# Mutating an antibody Fv against peptide deformylase

Target, bacterial peptide deformylase: MRILTIKNKKDLSVLRQKLPFFDLSKAKKSELREVIKQMRAAMKAAPGVGLAANQVGRTERLFVAQVPKSRDSTSDEKFYAILNPKIVKLSEGKIIEEEGCLSVPETYGAVPRAEKVVLEGETLEGKKIRIKAWGLLARVFQHEVDHLDGKTFLDRTKEIYKVEADRRR

Starting Fv, numbered sequentially along each chain: VH: QVQLVQSGAEVKKPGASVKVSCKASGYTIYYYAMNWMRQAPGQGLEWMGWIFQLLRITTYADKFQGRVTFTLDTSISTAYMELSRLRSDDTAVYYCARNIESDFSIFAYWGQGTLVTVSS VL: DVVMTQSPLSLPVTLGQPASISCRSSQSHVNPLGQPRLHWYLQKPGQSPQLLIYLASNRASGVPDRFSGSGSGTDFTLKISRVEAEDVGVYYCMQRSGPSFTFGQGTKLEIK

Modelled complex:
Amino acid sequence: MRILTIKNKKDLSVLRQKLPFFDLSKAKKSELREVIKQMRAAMKAAPGVGLAANQVGRTERLFVAQVPKSRDSTSDEKFYAILNPKIVKLSEGKIIEEEGCLSVPETYGAVPRAEKVVLEGETLEGKKIRIKAWGLLARVFQHEVDHLDGKTFLDRTKEIYKVEADRRR
Amino acid sequence: QVQLVQSGAEVKKPGASVKVSCKASGYTIYYYAMNWMRQAPGQGLEWMGWIFQLLRITTYADKFQGRVTFTLDTSISTAYMELSRLRSDDTAVYYCARNIESDFSIFAYWGQGTLVTVSS
Amino acid sequence: DVVMTQSPLSLPVTLGQPASISCRSSQSHVNPLGQPRLHWYLQKPGQSPQLLIYLASNRASGVPDRFSGSGSGTDFTLKISRVEAEDVGVYYCMQRSGPSFTFGQGTKLEIK
């Protein structure tokens, strides 16, 4: 499963598309389960902490993430596979942290995000979910929902810089 | 209670390399940037660079580019700074420091420092 | 290249008197929320540096209120309203520019 980058013209067109909400009751759930499995594997191999479907050329409005609720402990790390996600509440307070993503190679930014969010969506099984998040989890949710809305972190900050990225050999 | 504990003092000859360790406790080093500074005897603080594993980035100050390498071993919660082709003017106390969660430019937690002496 | 210039480099002070340290940057740097990326550290004799003031004017946790920071653009000031013996050490300003950081030369505060 290839991760698309903004440096490729065709990839950029896909990355800029806002993915519509879809009716999970009419979807092939076995196909979506395989997509989620492959996205989880690609996220881990990259490695990353989140991946949106359009970053891998899919058109379903879904993302995967695996992060703790807090930077202070990995014992509460959780895997998320959220279909039809929507951020329904954002705190007014913002936190500035460094962001990058695999679709924007060698480029990073100091990105203001809401400290707290409320995310709504569905599980693959069709269960409605509502998650209150803060800290790193809130940041990842905002980052991944932006991808599904055709945005990257470059749209959220003017403080952008290039650095040497850690490379596997 | 974040703590950074550095390796002990070292004496090296010119042309050698040194690897200073910084063991972190009270947090997970994968999710924070680790900065490295040094201070020559009687002189001011000098920033050497930072490593941030979550974003898979490493930044080196221009002065040290090509001679310094930062690494992490997350399994033992330890950061490393390796400086090669040592010269006598590399004699300094070397510090690791971690940012606060809400701003990576703010170094709130510092190691105790590691004296590296380079002499023939 | 960012150049950070501190003044004075040596600051002898009588106990109980005020002290003022200047930091000038060759370039103004603010974060995306418009806050100055200028911080102050104190290194007491034989110790590691400790954070005093962040984002020009905010005291770090546990820092006495006799310490204050001010300034904007390229000109910043650290003030001590009444110097105590425990305030002896070297004071550094630091600024972030992109991925990089620059310290001032330091100001050594001594009791007369």

All structures and outcomes here reflect a prediction model's reading of the interface, not experiments.

## 1. Heavy I57->L

Heavy I57->L, in CDR-H2, came out about level with the starting design, which remained the baseline. Leucine kept isoleucine's hydrophobic contacts with target Y108 and V163 and also reached R168, while light P32 lost contact with target E159. The two similarly sized side chains appeared interchangeable.

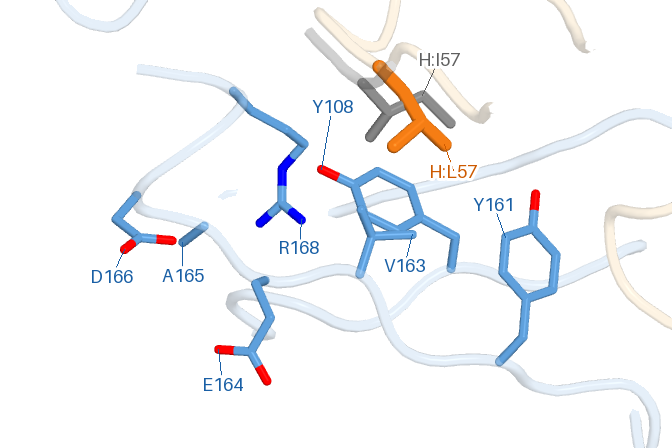
Heavy I57->L near target Y108, V163 and R168, with the old side chain gray, the new one orange and target residues blue. The close-ups each come from a single predicted structure, whose polar contacts are dashed; the text counts only contacts that most of the models share.

## 2. Heavy Y31->H + heavy D103->S

Heavy Y31->H + heavy D103->S scored below the baseline. In CDR-H1, the smaller histidine still touched target P68 and hydrogen-bonded to E77, but gave up tyrosine's packing against R71 and L136 and its backbone hydrogen bond to R71. Heavy position 103 only grazed the target either way. The pose shifted, and heavy L55 left target Y108. Lost aromatic packing was a plausible cause, though neither mutation was isolated.

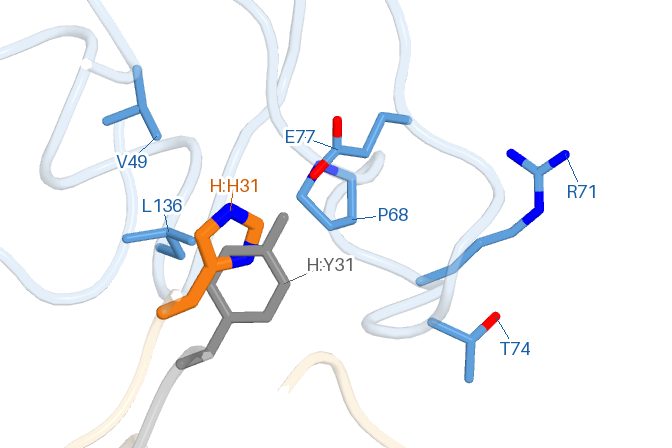
Heavy Y31->H among target P68, R71, E77 and L136.

## 3. Light N31->I + light R96->I

Light N31->I + light R96->I was a far poorer predicted binder. In the baseline, light N31 rested against target I96, and light R96 formed a salt bridge with target E98, which isoleucine cannot do. The mutant could not be placed reliably on the target, so its new contacts were unknown.

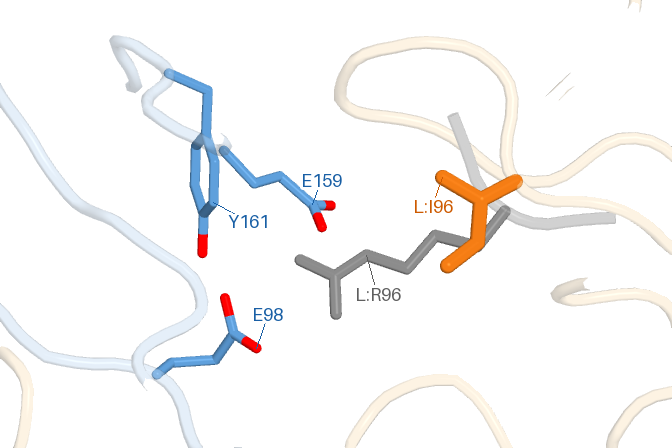
Light R96->I laid onto the earlier design's pose, near target E98, E159 and Y161.

## 4. Heavy I57->R + heavy D103->V

Heavy I57->R + heavy D103->V fell far behind in the prediction. Arginine still lay against target Y108 and V163, valine only brushed target I95, and heavy Y31 stopped packing against target R71. A charge may have suited the hydrophobic patch poorly, but the contacts did not explain so large a drop.

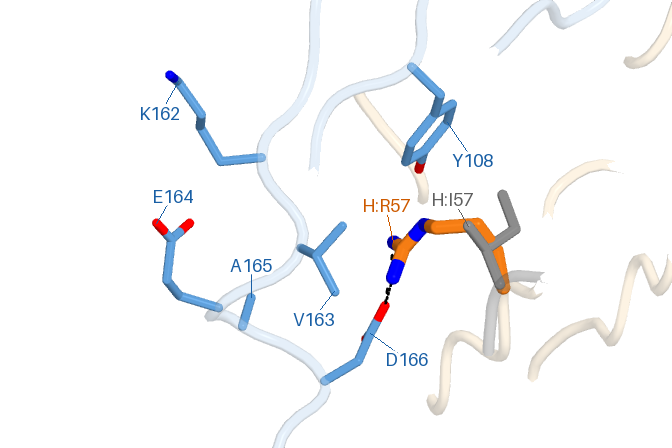
Heavy I57->R beside target Y108 and V163.

## 5. Light P99->D

Light P99->D, in CDR-L3, roughly tied with the baseline and was not kept. Aspartate met target Y161 as proline had. Heavy R98 gained a salt bridge to target D72, and light G98 a backbone hydrogen bond to target Y161. These gains may have been offset as heavy L55 left target Y108 and heavy I57 left target V163.

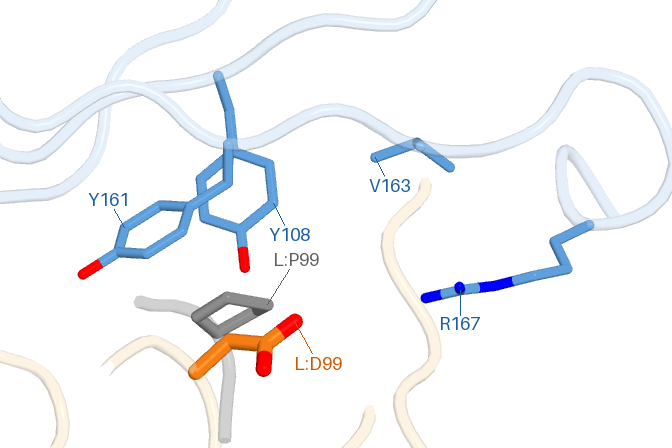
Light P99->D near target Y108, Y161 and V163.

## 6. Heavy I57->K + heavy S102->L

With heavy I57->K + heavy S102->L, the Fv was expected to be a weaker binder. Lysine stayed against target Y108 and V163, while heavy position 102 traded contact with target I95 for a main-chain hydrogen bond with I96. Contacts formed elsewhere with target Y108 and Y161, but heavy Y32 lost its hydrogen bond to target D72. As in mutant 4, positive charge at heavy 57 was a suspect, confounded by the second mutation.

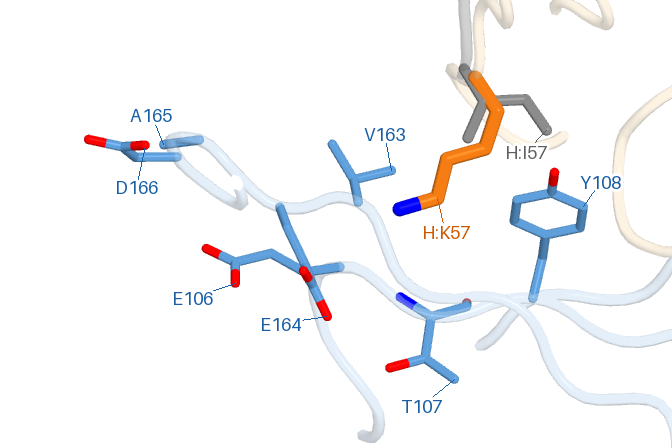
Heavy I57->K beside target Y108 and V163.

## 7. Heavy F52->E + heavy R56->I

The CDR-H2 pair heavy F52->E + heavy R56->I came out behind in the prediction. Phenylalanine had covered target E98, whereas glutamate found no stable partner, perhaps repelled by the like charge. Isoleucine still touched target P47 but could not replace arginine's hydrogen bond to the target A46 backbone. Either loss could have mattered.

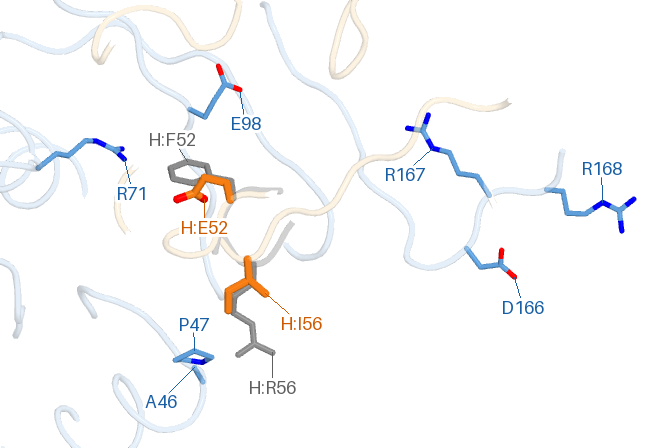
Heavy F52->E + heavy R56->I near target A46, P47 and E98.

## 8. Heavy F104->W + light N31->W

Heavy F104->W + light N31->W scored below the baseline. The CDR-H3 tryptophan retained phenylalanine's contacts with target E97 and E98, while light position 31 moved from target I96 to A110. Heavy W50 replaced heavy L55 against target Y108, suggesting that the added bulk disturbed the fit.

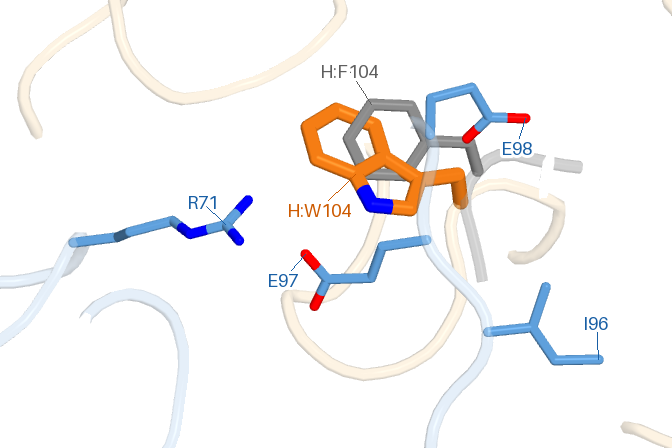
Heavy F104->W beside target I96, E97 and E98.

## 9. Heavy T28->N + heavy I57->L

Heavy T28->N + heavy I57->L came out ahead in the prediction and became the baseline. In CDR-H1, threonine had only skimmed the target loop from R71 to T74, whereas asparagine made a backbone-to-backbone hydrogen bond with R71. Leucine again sat against target Y108 and V163. Because leucine alone had been neutral, the gain probably came from heavy N28, perhaps through a better-positioned main chain.

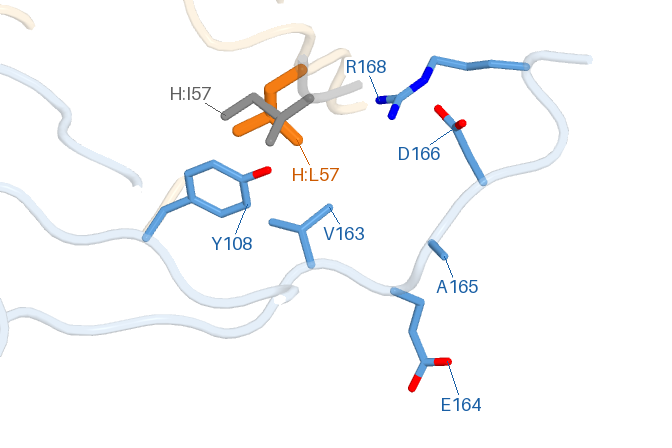
Heavy I57->L beside target Y108, V163 and R168.

## 10. Heavy Y31->F

Heavy Y31->F made a poorer predicted binder than the new baseline. The ring still packed against target P68, R71 and L136, and the backbone hydrogen bond to R71 survived. What disappeared was the hydrogen bond that tyrosine made to target E77 in this baseline. Together with the histidine mutant, this suggested that the site favored both the larger ring and its hydroxyl.

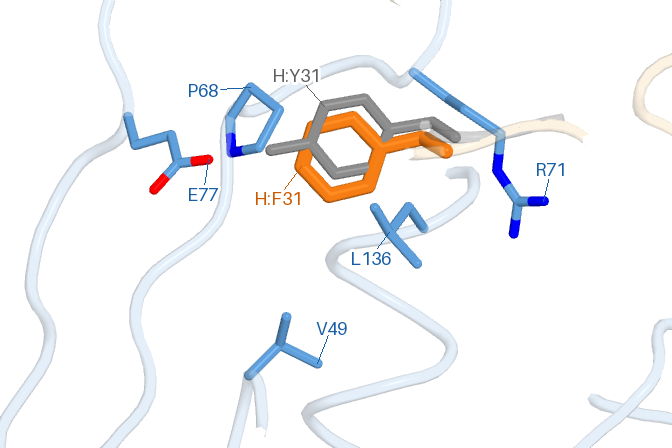
Heavy Y31->F among target P68, R71, E77 and L136.

## 11. Heavy F104->P

Heavy F104->P scored above the baseline and was carried forward. Phenylalanine had touched target E98 and shared a main-chain hydrogen bond with target I96. Proline instead nestled against target I96 and E97, and heavy W50 took up the contact with target E98. The compact ring may have stiffened CDR-H3 and made room for that neighbor, outweighing the lost bond.

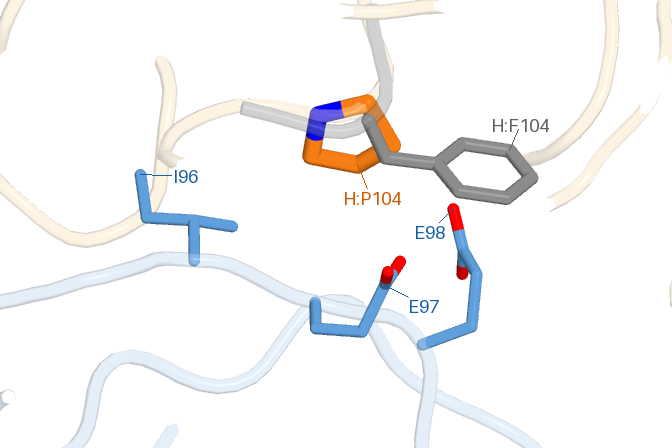
Heavy F104->P beside target I96, E97 and E98.

## 12. Heavy L55->G + light P32->S

Heavy L55->G + light P32->S was expected to be a much weaker binder. Glycine, lacking a side chain, lost leucine's packing against target E98, E99 and Y108, and heavy L57 came away from target V163. In CDR-L1, serine kept proline's contact with target P112 and hydrogen-bonded to T157, E159 and the A110 backbone. These polar gains apparently could not repay the lost packing, and both mutations may have loosened their loops.

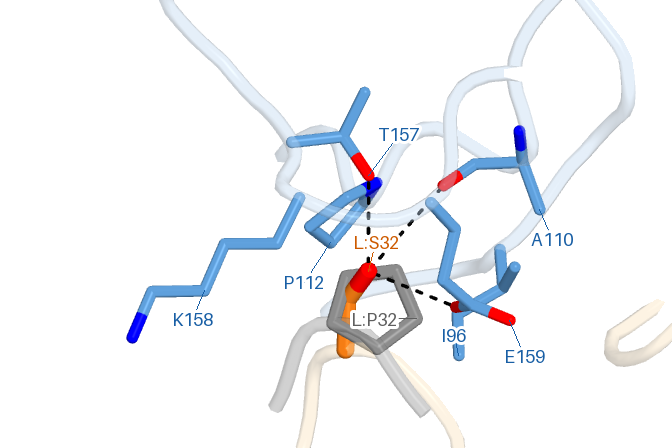
Light P32->S near target A110, P112, T157 and E159.

## 13. Heavy S102->T + light R37->Y

Heavy S102->T + light R37->Y was a better predicted binder and became the baseline. Threonine preserved serine's main-chain hydrogen bond with target I96. Tyrosine hardly reached the target, and light positions 37 and 96 both lost salt bridges to target E159, which light P32 now touched. The contacts did not readily explain the gain or assign it to either mutation, although branched threonine may have steadied the backbone against the target strand.

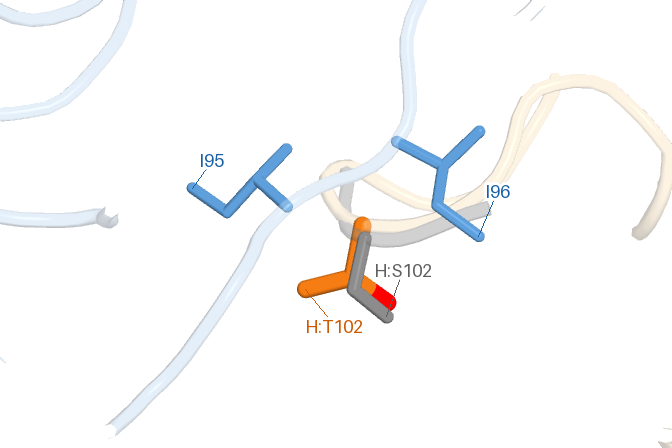
Heavy S102->T beside target I95 and I96.

## 14. Heavy Y32->N + light P32->S

Heavy Y32->N + light P32->S scored below the baseline. Asparagine kept tyrosine's contact with target R71 and added a hydrogen bond to its backbone. Serine again bonded to target T157 and E159 but surrendered proline's packing against I96 and A110. Heavy E101 and T102 also lost their backbone hydrogen bonds to target R71 and I96, respectively. New polar contacts again seemed a poor exchange for the existing fit.

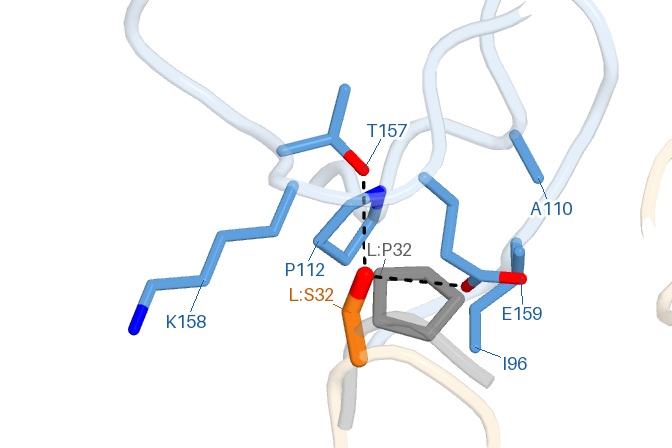
Light P32->S near target I96, A110, P112, T157 and E159.

## The final design

Mutant 13 was the best overall and a far better predicted binder than the start, with a confidently modelled interface. It carried heavy T28->N + heavy I57->L + heavy S102->T + heavy F104->P + light R37->Y.

Final sequence: VH: QVQLVQSGAEVKKPGASVKVSCKASGYNIYYYAMNWMRQAPGQGLEWMGWIFQLLRLTTYADKFQGRVTFTLDTSISTAYMELSRLRSDDTAVYYCARNIETDPSIFAYWGQGTLVTVSS VL: DVVMTQSPLSLPVTLGQPASISCRSSQSHVNPLGQPYLHWYLQKPGQSPQLLIYLASNRASGVPDRFSGSGSGTDFTLKISRVEAEDVGVYYCMQRSGPSFTFGQGTKLEIK

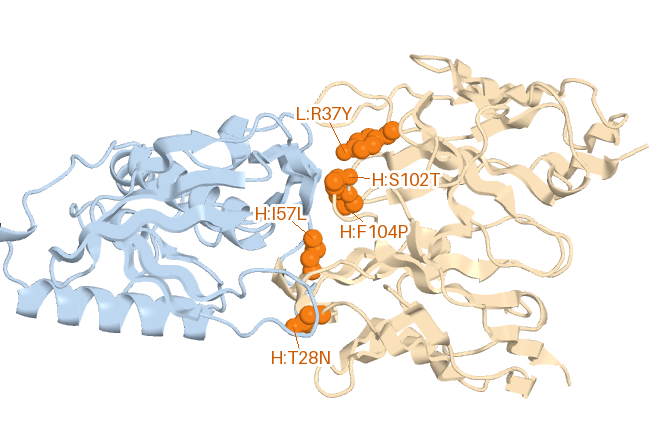
The whole final complex, with the target pale blue, the binder pale orange and side chains that differ from the start as orange spheres.

## What the predictions favored

The predictions favored a close fit along the target strand from I96 to E99. Heavy T102 supplied backbone pairing, and compact heavy P104, aromatic heavy W50 and F52, and aliphatic heavy L55 supplied packing. Light R96 offered a positive charge to target E98, whereas salt bridges to target E159 appeared dispensable.

Around target R71, tyrosine was preferred at heavy 31, combining ring packing with a hydrogen bond to target E77. Asparagine at heavy 28 appeared helpful, although its backbone bond was not among the final contacts. Target Y108 and V163 suited leucine or isoleucine at heavy 57, and target I96, A110 and P112 suited proline at light 32.

The clearest thing to avoid was removing the heavy Y31 hydroxyl. Other warnings came only from paired mutations: positive charge at heavy 57, negative charge at heavy 52, glycine at heavy 55, larger hydrophobic residues at light 31, loss of light R96, and trading the packing of light P32 for serine's hydrogen bonds.